The starting design was an antibody Fv modelled against a putative pre-16S rRNA nuclease. It sat over a loop near the target's N-terminus, with VH reaching onto an adjoining strand and a helix, and VL covering the other side of the loop.

Target sequence: MRIMGLDVGTKTIGVALSDPLGWTAQGLTTIRRRNLAADLAALKELVRRYGVEELVVGLPRNMNGSLGPQAEAVRAFARHLQAEVGLPVHFFDERLTTVAAGRVLLEADLSRRRRRQVIDQVAATYILQGYLDRLGQNGV

Starting design: VH: QVQLVQSGAEVKKPGSSVKVSCKASGYTFTGSPISWVRQAPGQGLEWIGGIYPGNLKPNYNAKFQGRVTITVDKSTTTAYMELSSLRSEDTAVYFCARLLDLDLDPSMGVWGQGTTVTVSS VL: DIQMTQSPSSLSASVGDRVTITCKASQSTGYPVAWYQQKPGKAPKFLIYANSNRASGVPDRFSGSGSGTDFTLTISSLQPEDFATYFCQQDSHSFITFGQGTKLEIK

Computed backbone of the complex, before any changes:
Amino acid sequence: MRIMGLDVGTKTIGVALSDPLGWTAQGLTTIRRRNLAADLAALKELVRRYGVEELVVGLPRNMNGSLGPQAEAVRAFARHLQAEVGLPVHFFDERLTTVAAGRVLLEADLSRRRRRQVIDQVAATYILQGYLDRLGQNGV
Amino acid sequence: QVQLVQSGAEVKKPGSSVKVSCKASGYTFTGSPISWVRQAPGQGLEWIGGIYPGNLKPNYNAKFQGRVTITVDKSTTTAYMELSSLRSEDTAVYFCARLLDLDLDPSMGVWGQGTTVTVSS
Amino acid sequence: DIQMTQSPSSLSASVGDRVTITCKASQSTGYPVAWYQQKPGKAPKFLIYANSNRASGVPDRFSGSGSGTDFTLTISSLQPEDFATYFCQQDSHSFITFGQGTKLEIK
């Protein structure tokens, strides 16, 4: 089962895919956000192209576990996404995933724009890999 | 140099079990799944199952569910495939293979040399 | 589950010939195909991934193509070392499936 992981930001969406056996996640691409309809159309095409059967979206909670304005915006986007693609959409807590991505980019000495694209793909990969690892624990 | 080195040939009686080892080297063992594939004499390739050493999640071909157990030992970077209740039709060469994630679709990029298992009375 | 049917099951050809081997999936999944070469007594060798990309070290006389349910492996100018059995592979829904193989004999 191929699962797509998403890191939904304000300007970009990081996209990752699982292998068909649900073992490992890899970065796929970064979508530059334009408007809701264009963003959803781009994701729907990726879902179609890669035979995606499930999505997981990172949910940026505050460190105390509450939902802030960014998390509410992500939830709203995910509702539109589910309606557009007709597939299960799950959330995964992002509190543990974003710090390592920033350090990788500092070592790579990339431009600011390219740095953001790489961060988003890495973040999406960590979100999806964390979700896959939880499924493995539950699927004994 | 990525290498998968398998244990030696086995001769087994019906009803017994066999455990084949696959020692991996030259890559991060926990970063790639390992699959097991068999080939009966004069026959094609048959996928048995695999495991992702990073989270120890196995996947099995339903044909072998209940008779096969795939495990890893991270400290020795070794994968194992154990097949129980052996029958003559289990006579085959058993391969381990490392899955490579090329262009987002994993392929069996590196294969072990194979282990011949003969089941006879 | 997906079945992969290869055609032909065997063929004979001369050095320098162009050879085409086909692999047909029982239904379209959107997953790509990989190809392997196996010589007698040896492990399979990784040849093509994602329908059409050559693995490292594979000569450019080998090419893959296809989509949907129909996939092909082509050898543009057959060499003596190409005598082998060829297998296609497709992943689907937590399952890996191989074609039954095509034995290529060179005269």

All structures and binding changes here were computed predictions, and none was measured experimentally. Numbering runs sequentially along each chain, and binder residues are marked VH or VL.

The target's Trp23 lay among VH Pro33, Tyr52, Lys57, Asn59 and Leu99, while its Leu21 rested against VH Trp47, VH Asn59 and VL Ile96. CDR-H3 met target Arg2, Pro20 and Gln26. Further out, VH Asn55 hydrogen-bonded to target Asp133, and VL His93 to target Glu53. Each mutant was compared with its parent, the best design up to that point.

The first mutant changed VH lysine 57 to glutamate in CDR-H2. The lysine lay against target Trp23 and Gly136 and made a backbone hydrogen bond to Trp23. Predicted affinity was lower, and the lysine was kept. The mutant could not be placed reliably, but a shorter, acidic side chain may have covered the tryptophan less well and been repelled by the target's nearby Asp133.

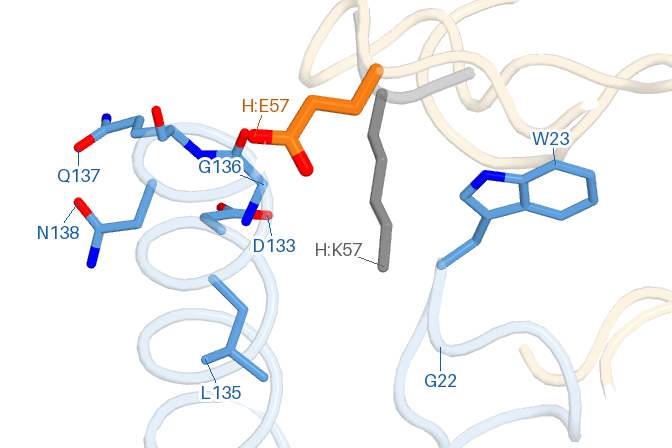
VH lysine 57 to glutamate on the parent's pose, with the old side chain gray, the new one orange and target residues, including Trp23, Asp133 and Gly136, blue. Dashes in these pictures mark polar contacts in a single prediction; the text counts only contacts that most of the models share.

Also in CDR-H2, VH tyrosine 52 to asparagine replaced a ring that rested on target Trp23 and Thr24. This mutant was predicted to bind more weakly and was set aside. Its pose was uncertain, though a small amide probably could not supply the broad packing surface of an aromatic ring.

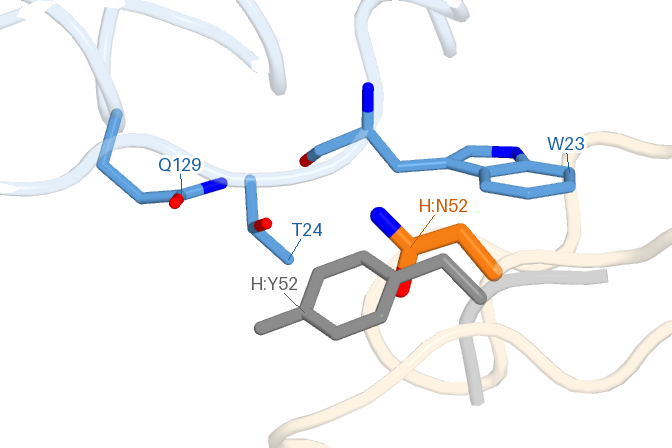
VH tyrosine 52 to asparagine, overlaid on the parent's pose beside target Trp23, Thr24 and Gln129.

One mutant combined VH leucine 104 to tyrosine in CDR-H3 with VL phenylalanine 95 to threonine in CDR-L3. The leucine touched target Gln26 and made a backbone hydrogen bond to Arg2, while the phenylalanine only grazed target Leu21. Predicted binding was stronger, and this became the parent. VH Tyr104 kept the backbone bond, spread across target Leu17, Gln26, Gly27 and Leu28, and hydrogen-bonded to the Gly27 backbone. VL Thr95 remained at the margin. The tyrosine's wider coverage of the strands was the likelier cause, although the two mutations were not tested separately.

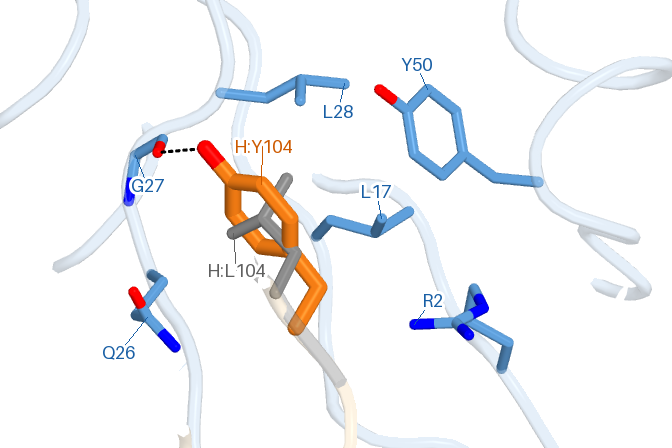
VH leucine 104 to tyrosine, with target Arg2, Leu17, Gln26, Gly27 and Leu28.

VH glycine 50 to aspartate added a side chain at a CDR-H2 position that had only brushed target Trp23. Predicted affinity was far lower, so the parent stood. No dependable pose emerged. A carboxylate here would plausibly have been crowded and shielded from water beside the target's hydrophobic Leu21 and Trp23.

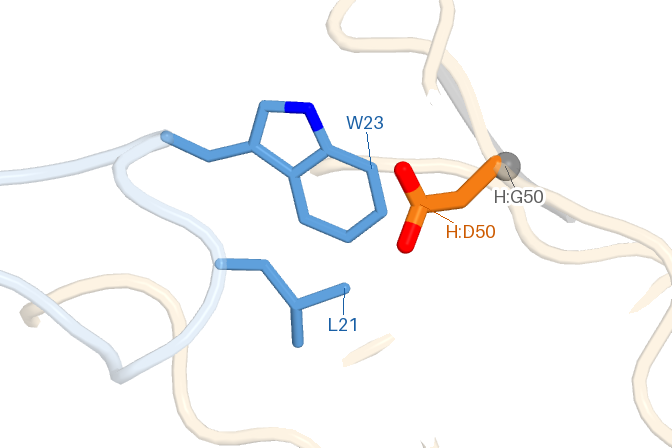
VH glycine 50 to aspartate, placed on the parent's pose near target Leu21 and Trp23.

VH isoleucine 51 to tyrosine was paired with VH tyrosine 104 to arginine. The isoleucine, in CDR-H2, had little contact with target Trp23, whereas the tyrosine covered the strand patch around target Leu17 and Leu28. The pair was predicted to bind much more weakly and was dropped. Without a trustworthy pose, the loss could not be assigned to either mutation. Arginine may have suited the partly hydrophobic patch poorly, or the bulkier residue at VH 51 may have distorted CDR-H2.

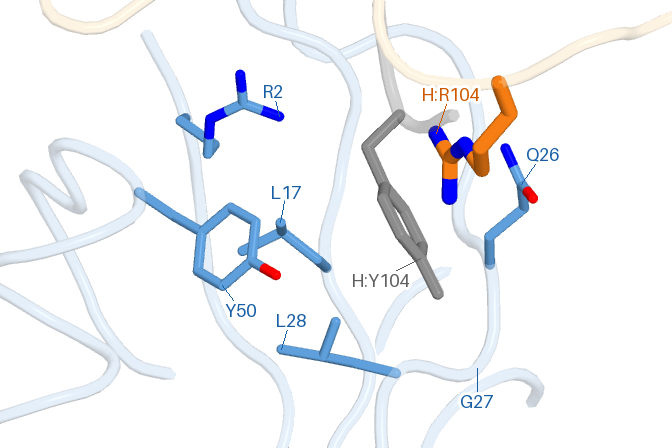
VH tyrosine 104 to arginine, superimposed on the parent's pose by target Leu17, Gln26, Gly27 and Leu28.

VH glycine 50 to leucine put a hydrophobic group where the glycine had skimmed target Trp23. Predicted binding was far weaker, and the glycine stayed. The complex could not be modelled with confidence. Since both aspartate and leucine fared badly, lack of room was a better explanation than charge alone.

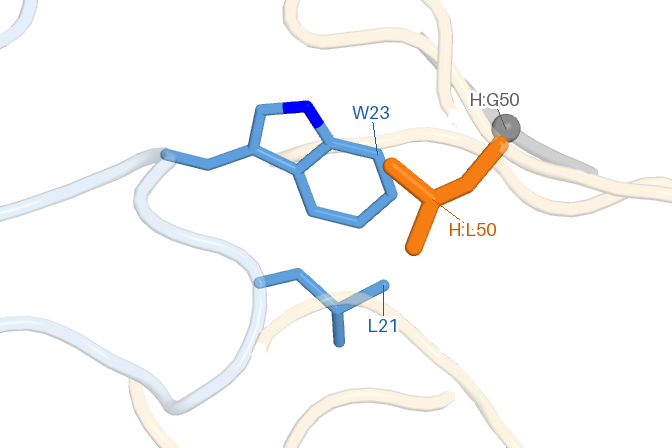
VH glycine 50 to leucine on the parent's pose, with target Leu21 and Trp23.

VH asparagine 55 to threonine altered the CDR-H2 residue that touched and hydrogen-bonded to Asp133 on the target's helix. The mutant had much lower predicted affinity and was not carried forward. Its contacts were unresolved. The shorter, branched threonine may have failed to reach the aspartate, or may have strained the CDR-H2 turn.

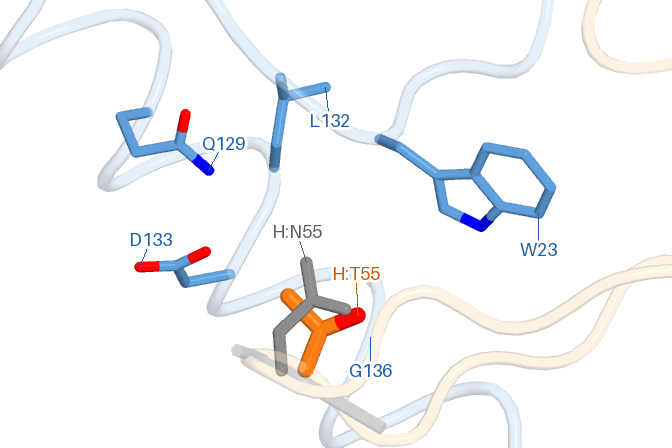
VH asparagine 55 to threonine, overlaid on the parent's pose near target Gln129, Leu132 and Asp133.

In CDR-H1, VH proline 33 to arginine replaced a residue seated against target Trp23 and Thr24. It was predicted to bind far more weakly, leaving the parent unchanged. No reliable arrangement was found, and a long, charged side chain probably did not fit where the compact ring had met the target loop.

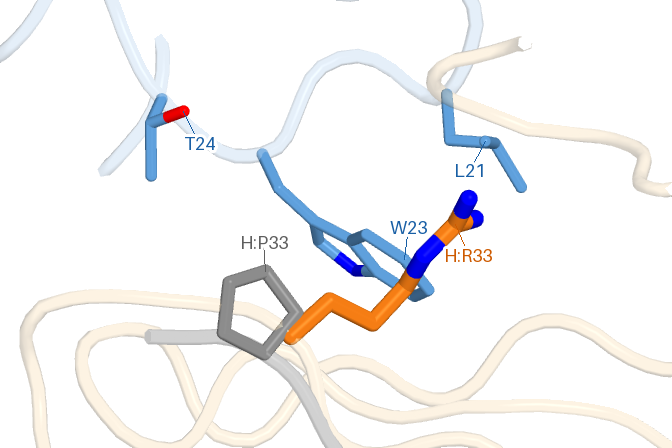
VH proline 33 to arginine, set on the parent's pose beside target Leu21, Trp23 and Thr24.

In CDR-L1, VL glycine 30 to proline changed a residue in only glancing contact with target Arg49. Predicted affinity was higher, and the mutant became the parent. The proline lay against target Tyr50 and Gly51, where a helix gave way to a loop. Its ring added packing surface and may also have stiffened CDR-L1.

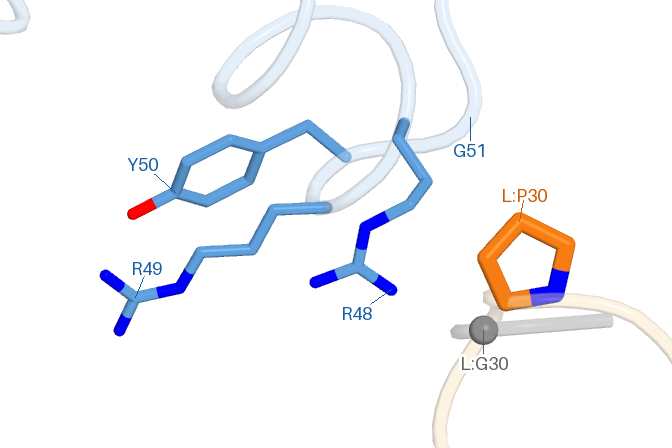
VL glycine 30 to proline, with target Arg48, Arg49, Tyr50 and Gly51.

VH tyrosine 104 to glycine removed the side chain that covered target Leu17, Gln26 and Leu28 and bonded to the Gly27 backbone. Predicted binding was much weaker, so the tyrosine was retained. The glycine kept only the backbone hydrogen bond to target Arg2, and the neighbouring VH Asp105 lost its salt bridge to that arginine. This suggested that the ring both contributed its own contacts and helped hold CDR-H3 in place.

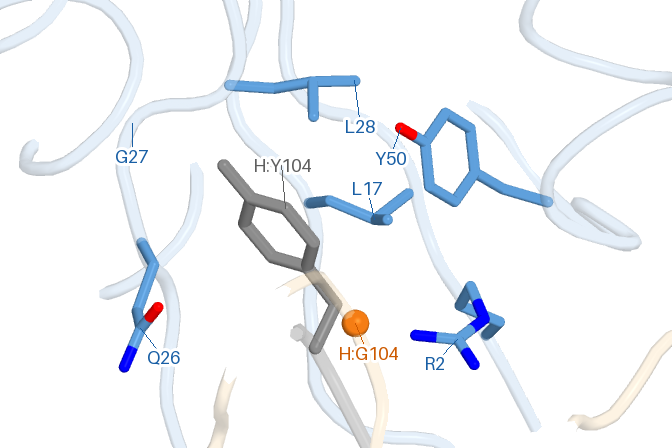
VH tyrosine 104 to glycine, with target Arg2, Leu17, Gln26, Gly27 and Leu28.

VL serine 94 to asparagine changed a CDR-L3 residue that, in this parent, hydrogen-bonded to the backbone of target Met1. The mutant was predicted to bind more tightly and took over as parent. The asparagine kept that bond and added a backbone-to-backbone bond with target Pro20, one the serine had made in the starting design. The longer side chain may have let the loop satisfy both partners at once.

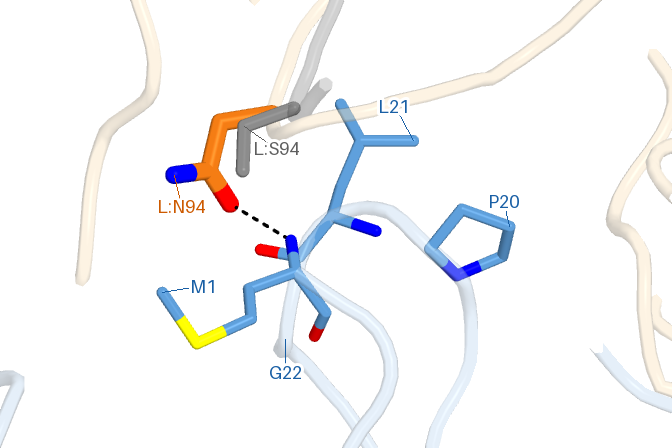
VL serine 94 to asparagine, with target Met1, Pro20, Leu21 and Gly22.

VH tyrosine 52 to phenylalanine was combined with VH aspartate 101 to leucine in CDR-H3. The tyrosine rested on target Trp23 and Thr24, and the aspartate touched and hydrogen-bonded to target Gln26. Predicted affinity was essentially unchanged, and the parent was kept. VH Phe52 preserved the ring's contacts, while VH Leu101 lay against target Asp19 and Thr24 with a backbone hydrogen bond to Gln26. Elsewhere, VH Pro33 gained contact with target Thr24, but VH Pro106 parted from target Asp19 and VL Asp91 from target Leu21. Both mutations may have been neutral, or their effects may have cancelled.

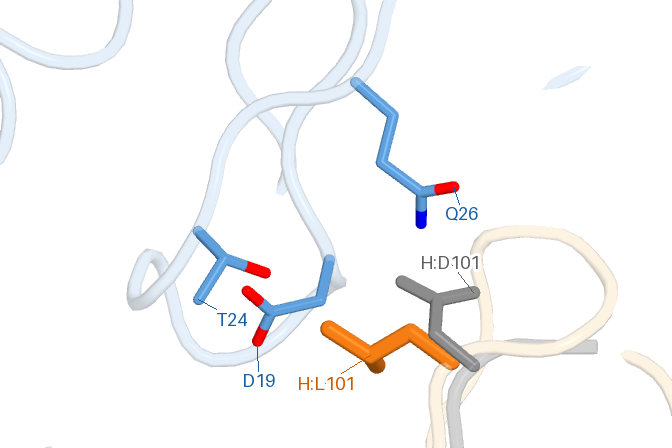
VH aspartate 101 to leucine, with target Asp19, Thr24 and Gln26.

VL asparagine 94 to phenylalanine replaced the residue bonded to the backbones of target Met1 and Pro20. Predicted binding was far weaker, and the asparagine remained. The pose was too uncertain to interpret, but a phenyl ring cannot replace an amide's hydrogen bonding and was probably too large for a site that accepted serine and asparagine.

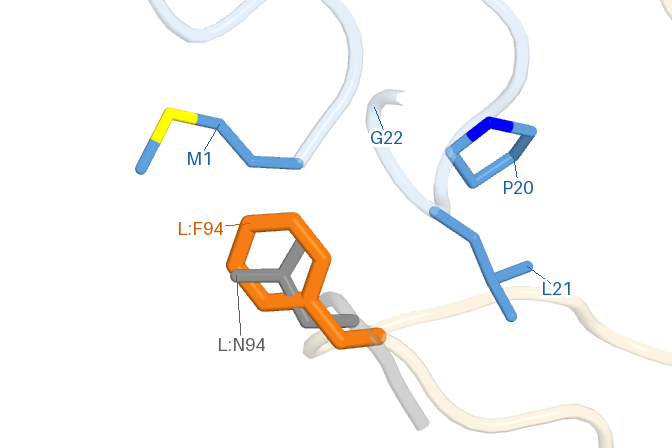
VL asparagine 94 to phenylalanine, laid on the parent's pose near target Met1, Pro20 and Leu21.

Within CDR-H3, VH aspartate 101 to methionine was paired with VH aspartate 105 to serine. The former aspartate touched and hydrogen-bonded to target Gln26, and the latter formed the salt bridge with target Arg2. This mutant was predicted to bind more tightly, and both mutations were kept. VH Met101 lay against target Asp19 and made a backbone hydrogen bond to Gln26, while VH Ser105 scarcely reached target Arg2 and Pro20. VH Tyr104 gained contact with target Tyr50, whereas VH Pro106 lost target Asp19 and VL Asp91 lost target Pro20 and Leu21. Removing negative charge near target Asp19 may have helped, but the mutant carrying VH Leu101 had done that without a gain. The contacts did not settle which mutation mattered.

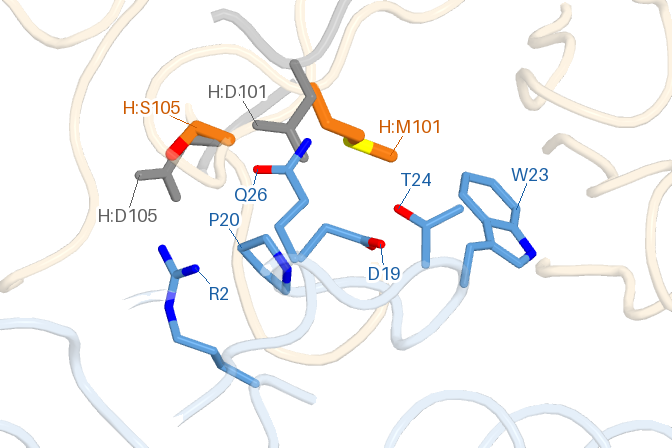
VH aspartate 101 to methionine and aspartate 105 to serine, with target Arg2, Asp19, Pro20 and Gln26.

That mutant was the best of the series, with a confidently modelled interface and far higher predicted affinity than the starting design. It differed from the start by VH Met101, Tyr104 and Ser105, and VL Pro30, Asn94 and Thr95.

Final design: VH: QVQLVQSGAEVKKPGSSVKVSCKASGYTFTGSPISWVRQAPGQGLEWIGGIYPGNLKPNYNAKFQGRVTITVDKSTTTAYMELSSLRSEDTAVYFCARLLMLDYSPSMGVWGQGTTVTVSS VL: DIQMTQSPSSLSASVGDRVTITCKASQSTPYPVAWYQQKPGKAPKFLIYANSNRASGVPDRFSGSGSGTDFTLTISSLQPEDFATYFCQQDSHNTITFGQGTKLEIK

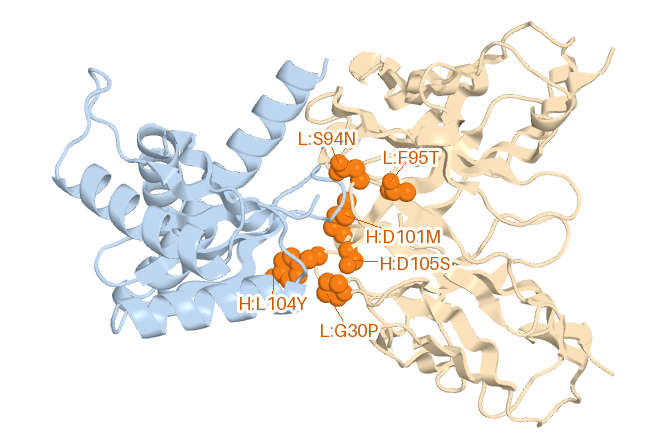
The whole final complex, with the target pale blue, the binder pale orange and side chains that differ from the start as orange spheres.

Overall, the predictions favored a close fit around the target's Leu21 and Trp23. That meant compact proline at VH 33, glycine at VH 50 and an aromatic ring at VH 52, with lysine at VH 57 alongside the tryptophan and asparagine at VH 55 bonding to target Asp133. VH Trp47, Asn59 and Leu99 and VL Ile96 completed this core but were never varied. Around it, they favored tyrosine at VH 104 across the target's strands, proline at VL 30 by the helix end, and asparagine at VL 94 to engage the target's backbone. Methionine at VH 101 and serine at VH 105 were favored as a pair, even at the cost of the salt bridge to target Arg2. The changes to avoid, on these predictions, were added bulk at VH 33 or 50, a large hydrophobic ring at VL 94, an acid at VH 57, threonine at VH 55, and loss of the aromatic ring at VH 52 or 104.